# Fitting an antibody to the tail and loops of an archaeal Ada domain

A histidine sits at the very end of this small target, closing a stretch of loop that also carries a proline, a cysteine and a phenylalanine. That stretch, a short helix and a lysine-rich turn make up most of the site described here. The target is an Ada DNA repair metal-binding domain-containing protein from Nitrosopumilaceae, possibly just one domain of it, and the binder is an antibody Fv.

Target sequence: MYHASQIFGGLKMAGYLGDAKSKLVHHLACKKKECDIYNIDMKHRQYFTPDILEQATNQGFIPCKFCIQH

Starting antibody: VH: EVQLVESGGGLVKPGGSLRLSCAASGFTFSNYAMNWVRQAPGKGLEWVGRILTKANGAPTDYAAPVKGRFTISRDDSKNTLYLQMNSLKSEDTAVYYCTTLDYSVSSKSLKTYWGQGTLVTVSS VL: QSVLTQPPSVSGAPGQRVTISCTGSSSNIGGEYYVYWYQQLPGTAPKLIIYGDINRASGVPDRFSASKSGPSASLAITGLQAEDEADYYCQSFDTSLGGAVVFGTGTKVTVL

Structure prediction before any mutation:
Amino acid sequence: MYHASQIFGGLKMAGYLGDAKSKLVHHLACKKKECDIYNIDMKHRQYFTPDILEQATNQGFIPCKFCIQH
Amino acid sequence: EVQLVESGGGLVKPGGSLRLSCAASGFTFSNYAMNWVRQAPGKGLEWVGRILTKANGAPTDYAAPVKGRFTISRDDSKNTLYLQMNSLKSEDTAVYYCTTLDYSVSSKSLKTYWGQGTLVTVSS
Amino acid sequence: QSVLTQPPSVSGAPGQRVTISCTGSSSNIGGEYYVYWYQQLPGTAPKLIIYGDINRASGVPDRFSASKSGPSASLAITGLQAEDEADYYCQSFDTSLGGAVVFGTGTKVTVL
Repeated sequence: MYHASQIFGGLKMAGYLGDAKSKLVHHLACKKKECDIYNIDMKHRQYFTPDILEQATNQGFIPCKFCIQH
Repeated sequence: EVQLVESGGGLVKPGGSLRLSCAASGFTFSNYAMNWVRQAPGKGLEWVGRILTKANGAPTDYAAPVKGRFTISRDDSKNTLYLQMNSLKSEDTAVYYCTTLDYSVSSKSLKTYWGQGTLVTVSS
Repeated sequence: QSVLTQPPSVSGAPGQRVTISCTGSSSNIGGEYYVYWYQQLPGTAPKLIIYGDINRASGVPDRFSASKSGPSASLAITGLQAEDEADYYCQSFDTSLGGAVVFGTGTKVTVL
């Protein structure tokens, strides 16, 4: 199983980013300062295959309420 | 039907060790993070720790009172979660639950499963 | 250490409204984490009743509702019934503890 971003050589589709430190999962396209996704340490970044929210939450990542709405 | 069944509880002396098991069925266990939650008699719920999936490297996190004494592991080939408890203290006396805990914000993803619990009594 | 504080007990007559407060801090409820609520009937495992701050789990009557303001959350039960007599726990996560799970202290609801 491959991720769409891998197919397109560094171009990322809208999707999800996990932070192994906080255990949060964020929307990849999030621009909110509260999420601070650009400063997540490279070693803590987690991507998901398939790239859907349920994959992240099954794996124990917690939806950030600022960028993941219900 | 989803089931989580804890076993291995019993009476143990302070300083002793005990290993709890949680047998899972009815879902793809290897895809789910798992948690241990305990409840002392007449008291509230207390999180013990969690283990993420092997896809994440199976990292563990522990609550402060048990860190260094308890070890969570998983055997996906047996659909079984484990809690190794060492250096047991009287304050570890509790019913121990295994649970997925729900991290969802959507009804489509809502997957909260709990076992019935197993009692650990630490007494001299 | 992060704990979510709840009153030890609340009570009401059948048909009345009770509320249960859940007070946390900016590292948990007041931050990036949602709040969840559990009902625990005597002798049973907890059952999720509210997820994502305000949403009722499947099968939970609409007389249960929840709200959140800053570092605090609240569960309300209207039209109180005998079967609502149980222990109730709020739950969130805490940034200062690496996303650790934190439970509230628990509230016993008594139906008079």

All structures and effects on binding here were computed, not measured, so they may be mistaken. In each round, a script made one or two swaps in the best design so far, called the parent. Numbering runs sequentially along each chain. Antibody residues are marked VH or VL, and unmarked residues belong to the target.

## CDR-L1, CDR-H3 and the target's tail

Round 1 tried VL G31I, which was predicted to weaken binding. The glycine in CDR-L1 had only grazed Lys65 and Phe66. Isoleucine packed against Phe66, but nearby VL Tyr33 lost its hydrogen bond to the Ser22 backbone. A branched side chain may have strained a loop that relied on glycine's flexibility, and the starting design stayed the parent.

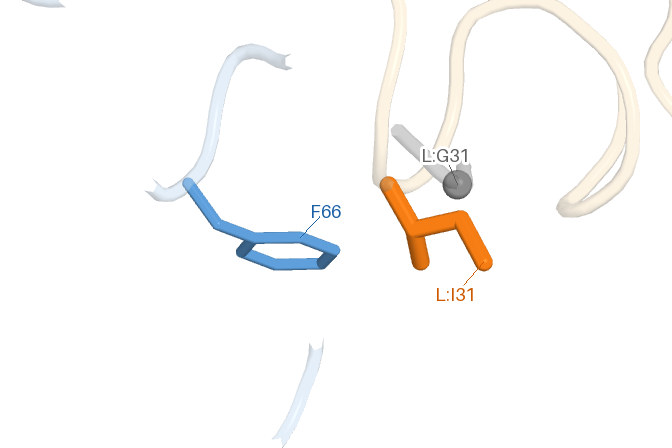
VL G31I beside Phe66, with the old side chain in gray, the new one in orange and target residues in blue. Dashes in these pictures mark polar contacts in a single prediction; the description keeps to bonds found in a majority of the models.

VH S104N, in round 2, was predicted to weaken binding sharply. This CDR-H3 serine had no consistent contact with the target, yet the asparagine variant could not be placed with confidence. The contacts offered no explanation, and the swap was dropped.

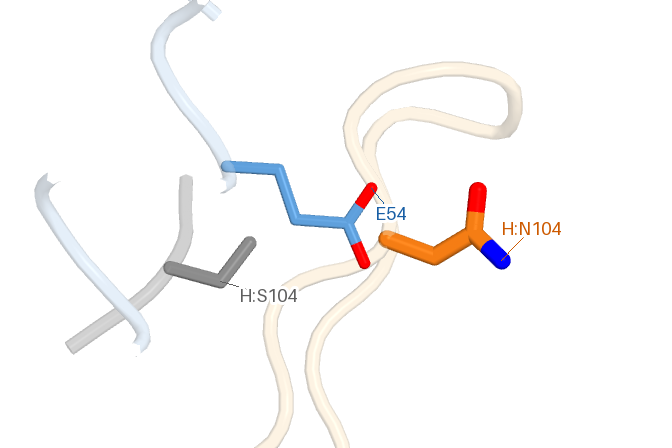
VH S104N near Glu54, overlaid on the parent's pose.

In round 3, VL Y34N was predicted to weaken binding greatly. The CDR-L1 tyrosine had rested against Pro63, Lys65 and His70 while hydrogen bonding to the Ile68 backbone. No reliable pose emerged with asparagine, which probably lacked the reach and flat surface to do both jobs.

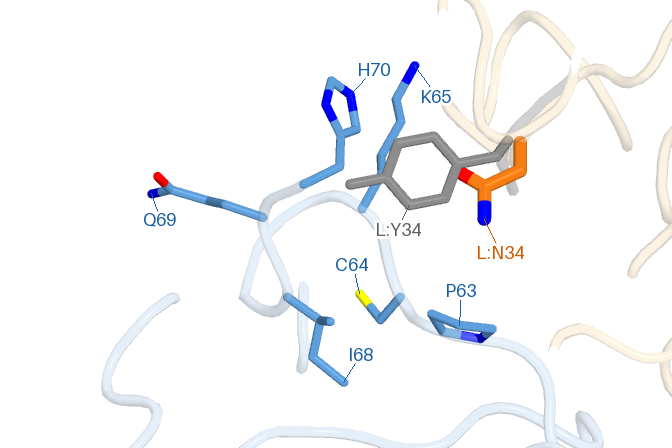
VL Y34N overlaid on the parent's pose, with Pro63, Lys65, Ile68 and His70.

Round 4 combined VL G31L + VL Y34K, and predicted binding weakened steeply. The variant had no dependable pose. Lysine removed the aromatic ring and would have brought a positive charge toward Lys65, while leucine replaced the flexible glycine. Either could have been responsible, and neither was kept.

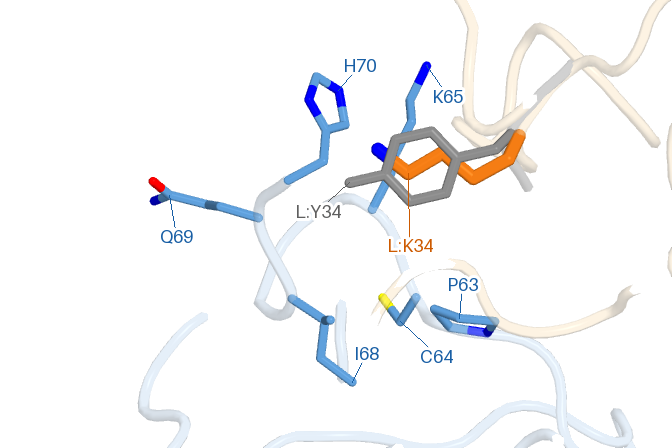
VL Y34K overlaid on the parent's pose, among Pro63, Lys65, Ile68 and His70.

## The heavy chain around Asn58 and Gln59

The CDR-H2 pair VH R50D + VH N56D, in round 5, was predicted to weaken binding severely. VH Arg50 had packed against Lys23 despite their like charges, and VH Asn56 had hydrogen bonded to Gln59. Aspartate might seem a better partner for lysine, but the modelled complex became uncertain. Losing the arginine's packing or the asparagine's hydrogen bond donor may have outweighed any electrostatic gain, so the parent stood.

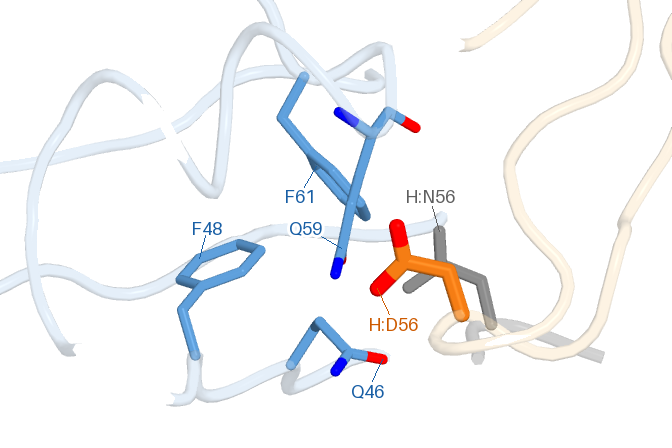
VH N56D overlaid on the parent's pose, near Gln46, Phe48, Gln59 and Phe61.

A large weakening was predicted for VH A33N in round 6. This CDR-H1 alanine had made a main-chain hydrogen bond with the backbone of Asn58, at the end of the target helix. Such a close approach probably left little room for a larger side chain. The variant had no trustworthy pose and was set aside.

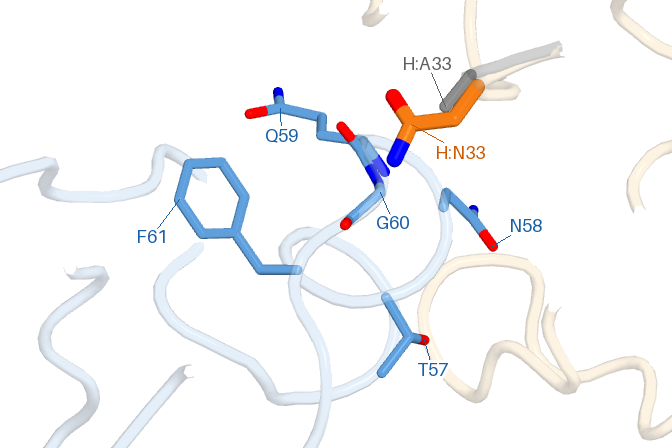
VH A33N overlaid on the parent's pose, beside Thr57, Asn58, Gln59 and Gly60.

## The patch from Leu24 to His70

Round 7 brought VH V105I + VL E32L, which was predicted to strengthen binding. In CDR-H3, isoleucine kept the valine's contacts with Pro63 and His70, reached Ile68 and Gln69, and added a backbone hydrogen bond to His70. In CDR-L1, leucine preserved the glutamate's packing on Leu24, Cys64 and Phe66 and its main-chain bond with Lys65, and also touched Glu34.

A nonpolar side chain plausibly suited that greasy patch better than an acid did, especially with Glu34 alongside. This round could not divide the credit, and both swaps entered the new parent.

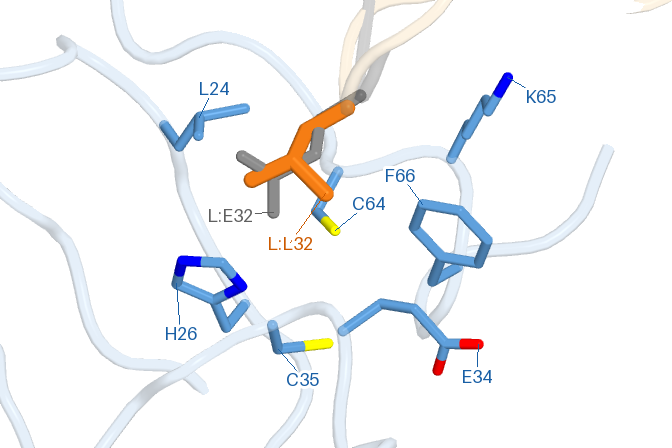
VL E32L among Leu24, Glu34, Cys64, Lys65 and Phe66.

With VL Y33P + VL G99Q, round 8 was predicted to weaken binding substantially. The tyrosine had covered Leu24 and Ile62 and bonded to the Ser22 backbone, whereas proline merely brushed Lys65. In CDR-L3, glutamine packed on Lys23 and Ile62, where glycine had made only glancing contacts.

Elsewhere, VH Tyr32 gained a hydrogen bond to Asn58, but VH Asn56 let go of Gln59 and VL Ile29 lost a backbone bond to Lys65. Losing the tyrosine seemed the likeliest cause, though it was not tested alone. The pair was discarded.

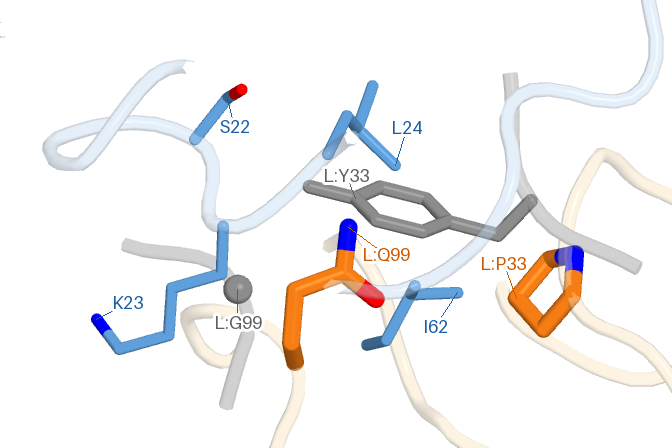
VL Y33P + VL G99Q with Ser22, Lys23, Leu24 and Ile62.

Round 9 tested VH I105H + VL Y36Q, and predicted binding fell a long way. Histidine touched Leu53 and His70 but gave up the isoleucine's packing on Pro63, Ile68 and Gln69 and its backbone bond. VL position 36, in CDR-L1, had no lasting target contact either way. A polar ring may have fitted the tail less well than an aliphatic group, although an indirect effect of the glutamine remained possible. Neither swap was kept.

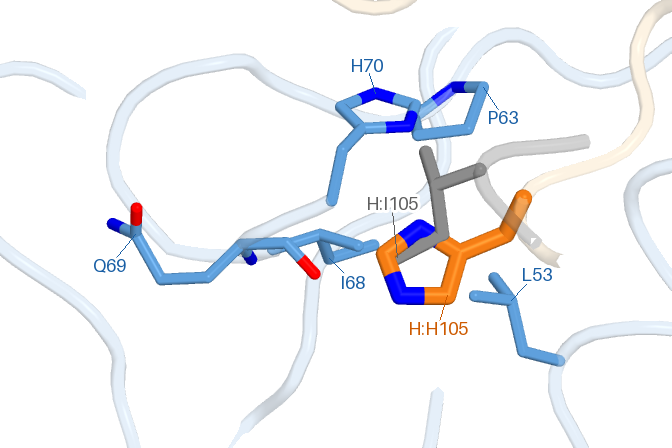
VH I105H near Leu53, Pro63, Ile68, Gln69 and His70.

## The helix face and the Lys21 edge

VH S104Q + VH K111R, both in CDR-H3, was predicted to weaken binding in round 10. The lysine had formed a salt bridge with Glu54, but arginine only skimmed Asn58. Glutamine added no more than a faint touch on His70. Keeping the positive charge did not preserve the bridge, perhaps because its geometry depended on lysine's shape. The parent was unchanged.

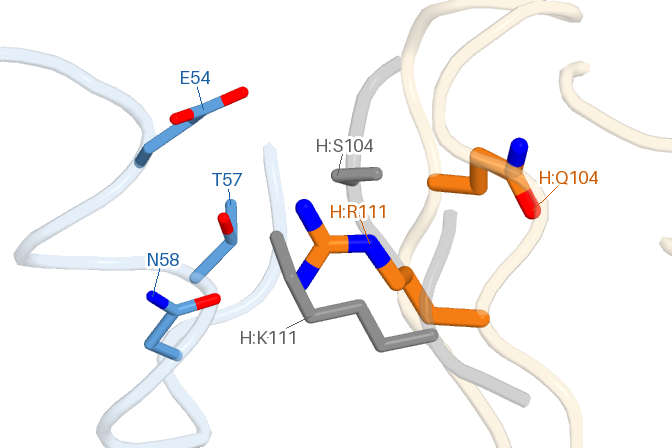
VH S104Q + VH K111R alongside Glu54, Thr57 and Asn58.

For round 11, VL G98D was predicted to strengthen binding. The CDR-L3 glycine had hovered by Lys21, Ser22 and Lys23. Aspartate packed against Lys21 and formed a salt bridge with it, a natural match for this basic turn. That apparently outweighed the loss of the VL Ile29 backbone bond to Lys65, and the swap was carried forward.

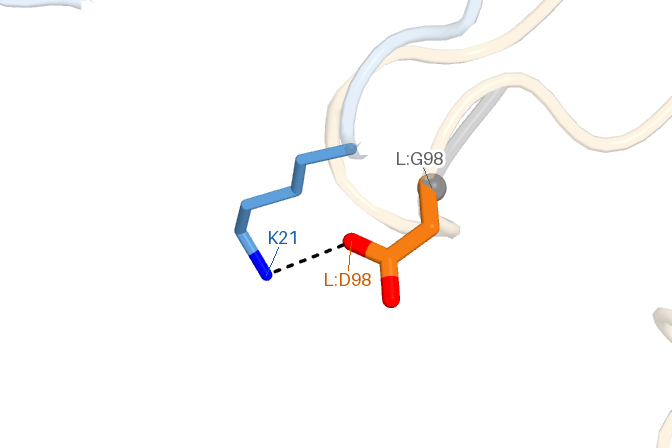
VL G98D next to Lys21.

Round 12 paired VH D102N + VH S104N and was predicted to strengthen binding. Neither original CDR-H3 residue had held a steady contact. VH Asn102 now packed on Thr57 and hydrogen bonded to its backbone and to Asn58, while VH Asn104 lay against Leu53. VH Ile105 traded Pro63 for Leu53.

Unlike aspartate, asparagine can donate a hydrogen bond to a backbone carbonyl, and it carries no charge to repel Glu54. VH S104N alone had fared badly in round 2, so its effect seemed to depend on the surrounding sequence. Both swaps joined the parent.

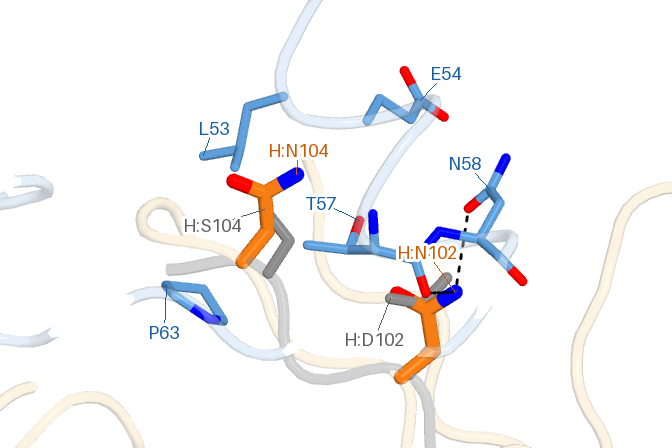
VH D102N + VH S104N with Leu53, Glu54, Thr57, Asn58 and Pro63.

## Light-chain positions around the tail and the basic turn

The swap in round 13, VL Y36L, was predicted to weaken binding. The tyrosine had only lightly touched Ile62 and Pro63, and leucine made no stable contact. VH Tyr103 picked up Pro63 and His70, but VH Asn102 lost its Thr57 packing and Asn58 bond, and the VH Lys111 bridge to Glu54 broke. VL Tyr36, which was retained, may have been bracing CDR-H3.

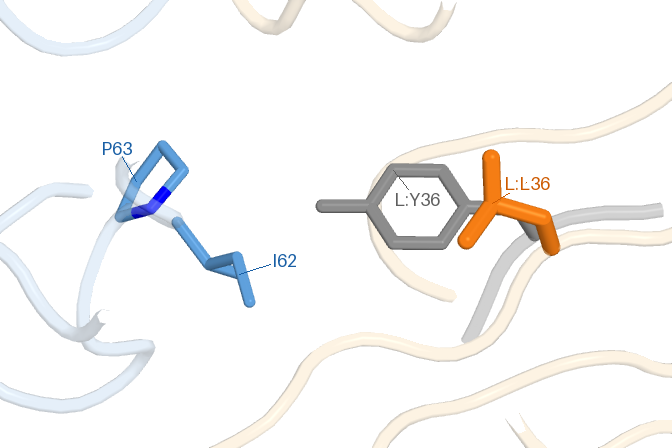
VL Y36L near Ile62 and Pro63.

Round 14 restored the original glutamate with VL L32E, which was predicted to weaken binding markedly. Local contacts survived except for the one with Glu34, while VH Asn102 and VH Lys111 suffered the same losses as in round 13. This single swap showed that leucine mattered in this parent, and it stayed. An acid near Glu34 and the nonpolar patch may have shifted the whole fit.

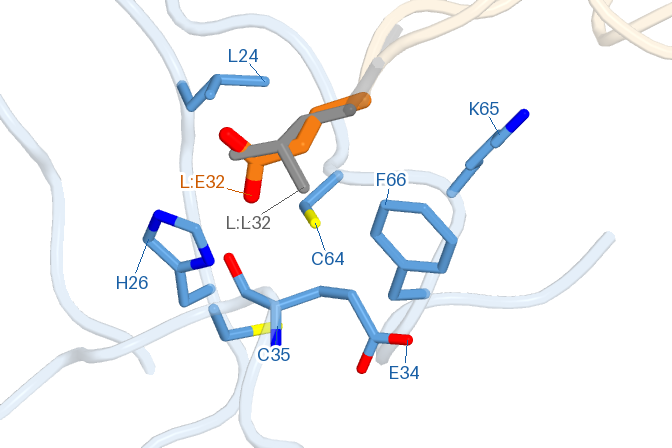
VL L32E among Leu24, Glu34, Cys64, Lys65 and Phe66.

VL G52T, in round 15, left predicted binding about the same. The CDR-L2 glycine had just reached His70. Threonine made no persistent contact, and VL Tyr34 lost its packing on that histidine. These contacts seemed to count for little, and the parent stood.

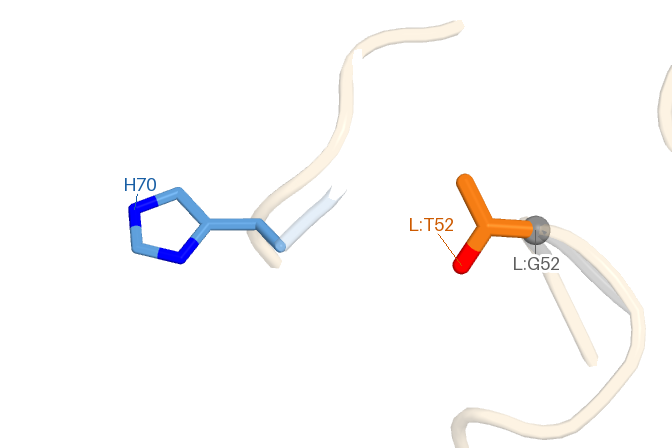
VL G52T near His70.

In round 16, VL N55F + VL D98R made no clear difference to predicted binding. In CDR-L2, phenylalanine kept the asparagine's packing on His70 without its hydrogen bond. Arginine still packed on Lys21, but lost the salt bridge and put a like charge near Lys23. The swaps may have offset each other, or these polar contacts may have been dispensable. Neither was adopted.

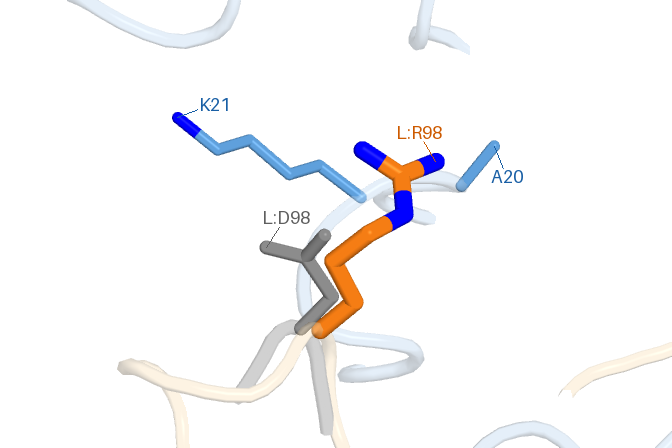
VL D98R beside Ala20 and Lys21.

## What the target wants

The best design was the parent from round 12, carrying VH D102N + VH S104N + VH V105I + VL E32L + VL G98D. It was predicted to bind far more strongly than the start, with a confidently modelled interface.

Final antibody: VH: EVQLVESGGGLVKPGGSLRLSCAASGFTFSNYAMNWVRQAPGKGLEWVGRILTKANGAPTDYAAPVKGRFTISRDDSKNTLYLQMNSLKSEDTAVYYCTTLNYNISSKSLKTYWGQGTLVTVSS VL: QSVLTQPPSVSGAPGQRVTISCTGSSSNIGGLYYVYWYQQLPGTAPKLIIYGDINRASGVPDRFSASKSGPSASLAITGLQAEDEADYYCQSFDTSLDGAVVFGTGTKVTVL

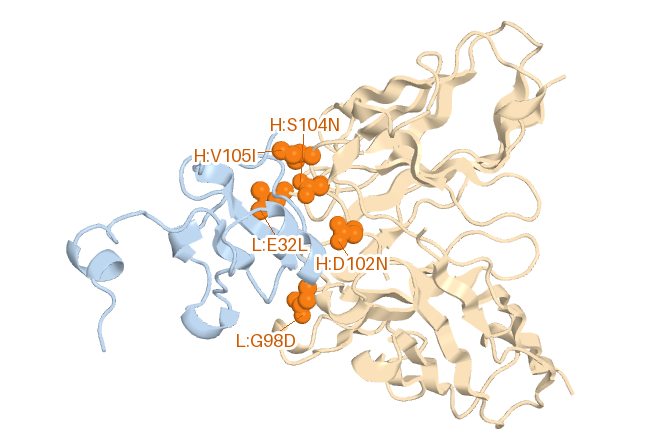
The final complex, with the target in pale blue, the antibody in pale orange and the changed side chains as orange spheres.

Along the tail, the predictions favored leucine at VL 32 against Leu24, Cys64 and Phe66, and tyrosines at VL 33 and VL 34 that combined packing with bonds to the target backbone. They also favored an aliphatic residue at VH 105 beside His70, with VL Tyr36 in apparent support.

On the helix, they favored a small residue at VH 33, asparagines together at VH 102 and VH 104, and lysine at VH 111 facing Glu54. Aspartate at VL 98 suited Lys21, though its salt bridge was not shown to be essential.

The predictions argued against an acid at VL 32, bulk at VL 31 or VH 33, paired acids at VH 50 and VH 56, and replacing the CDR-L1 tyrosines that faced the target.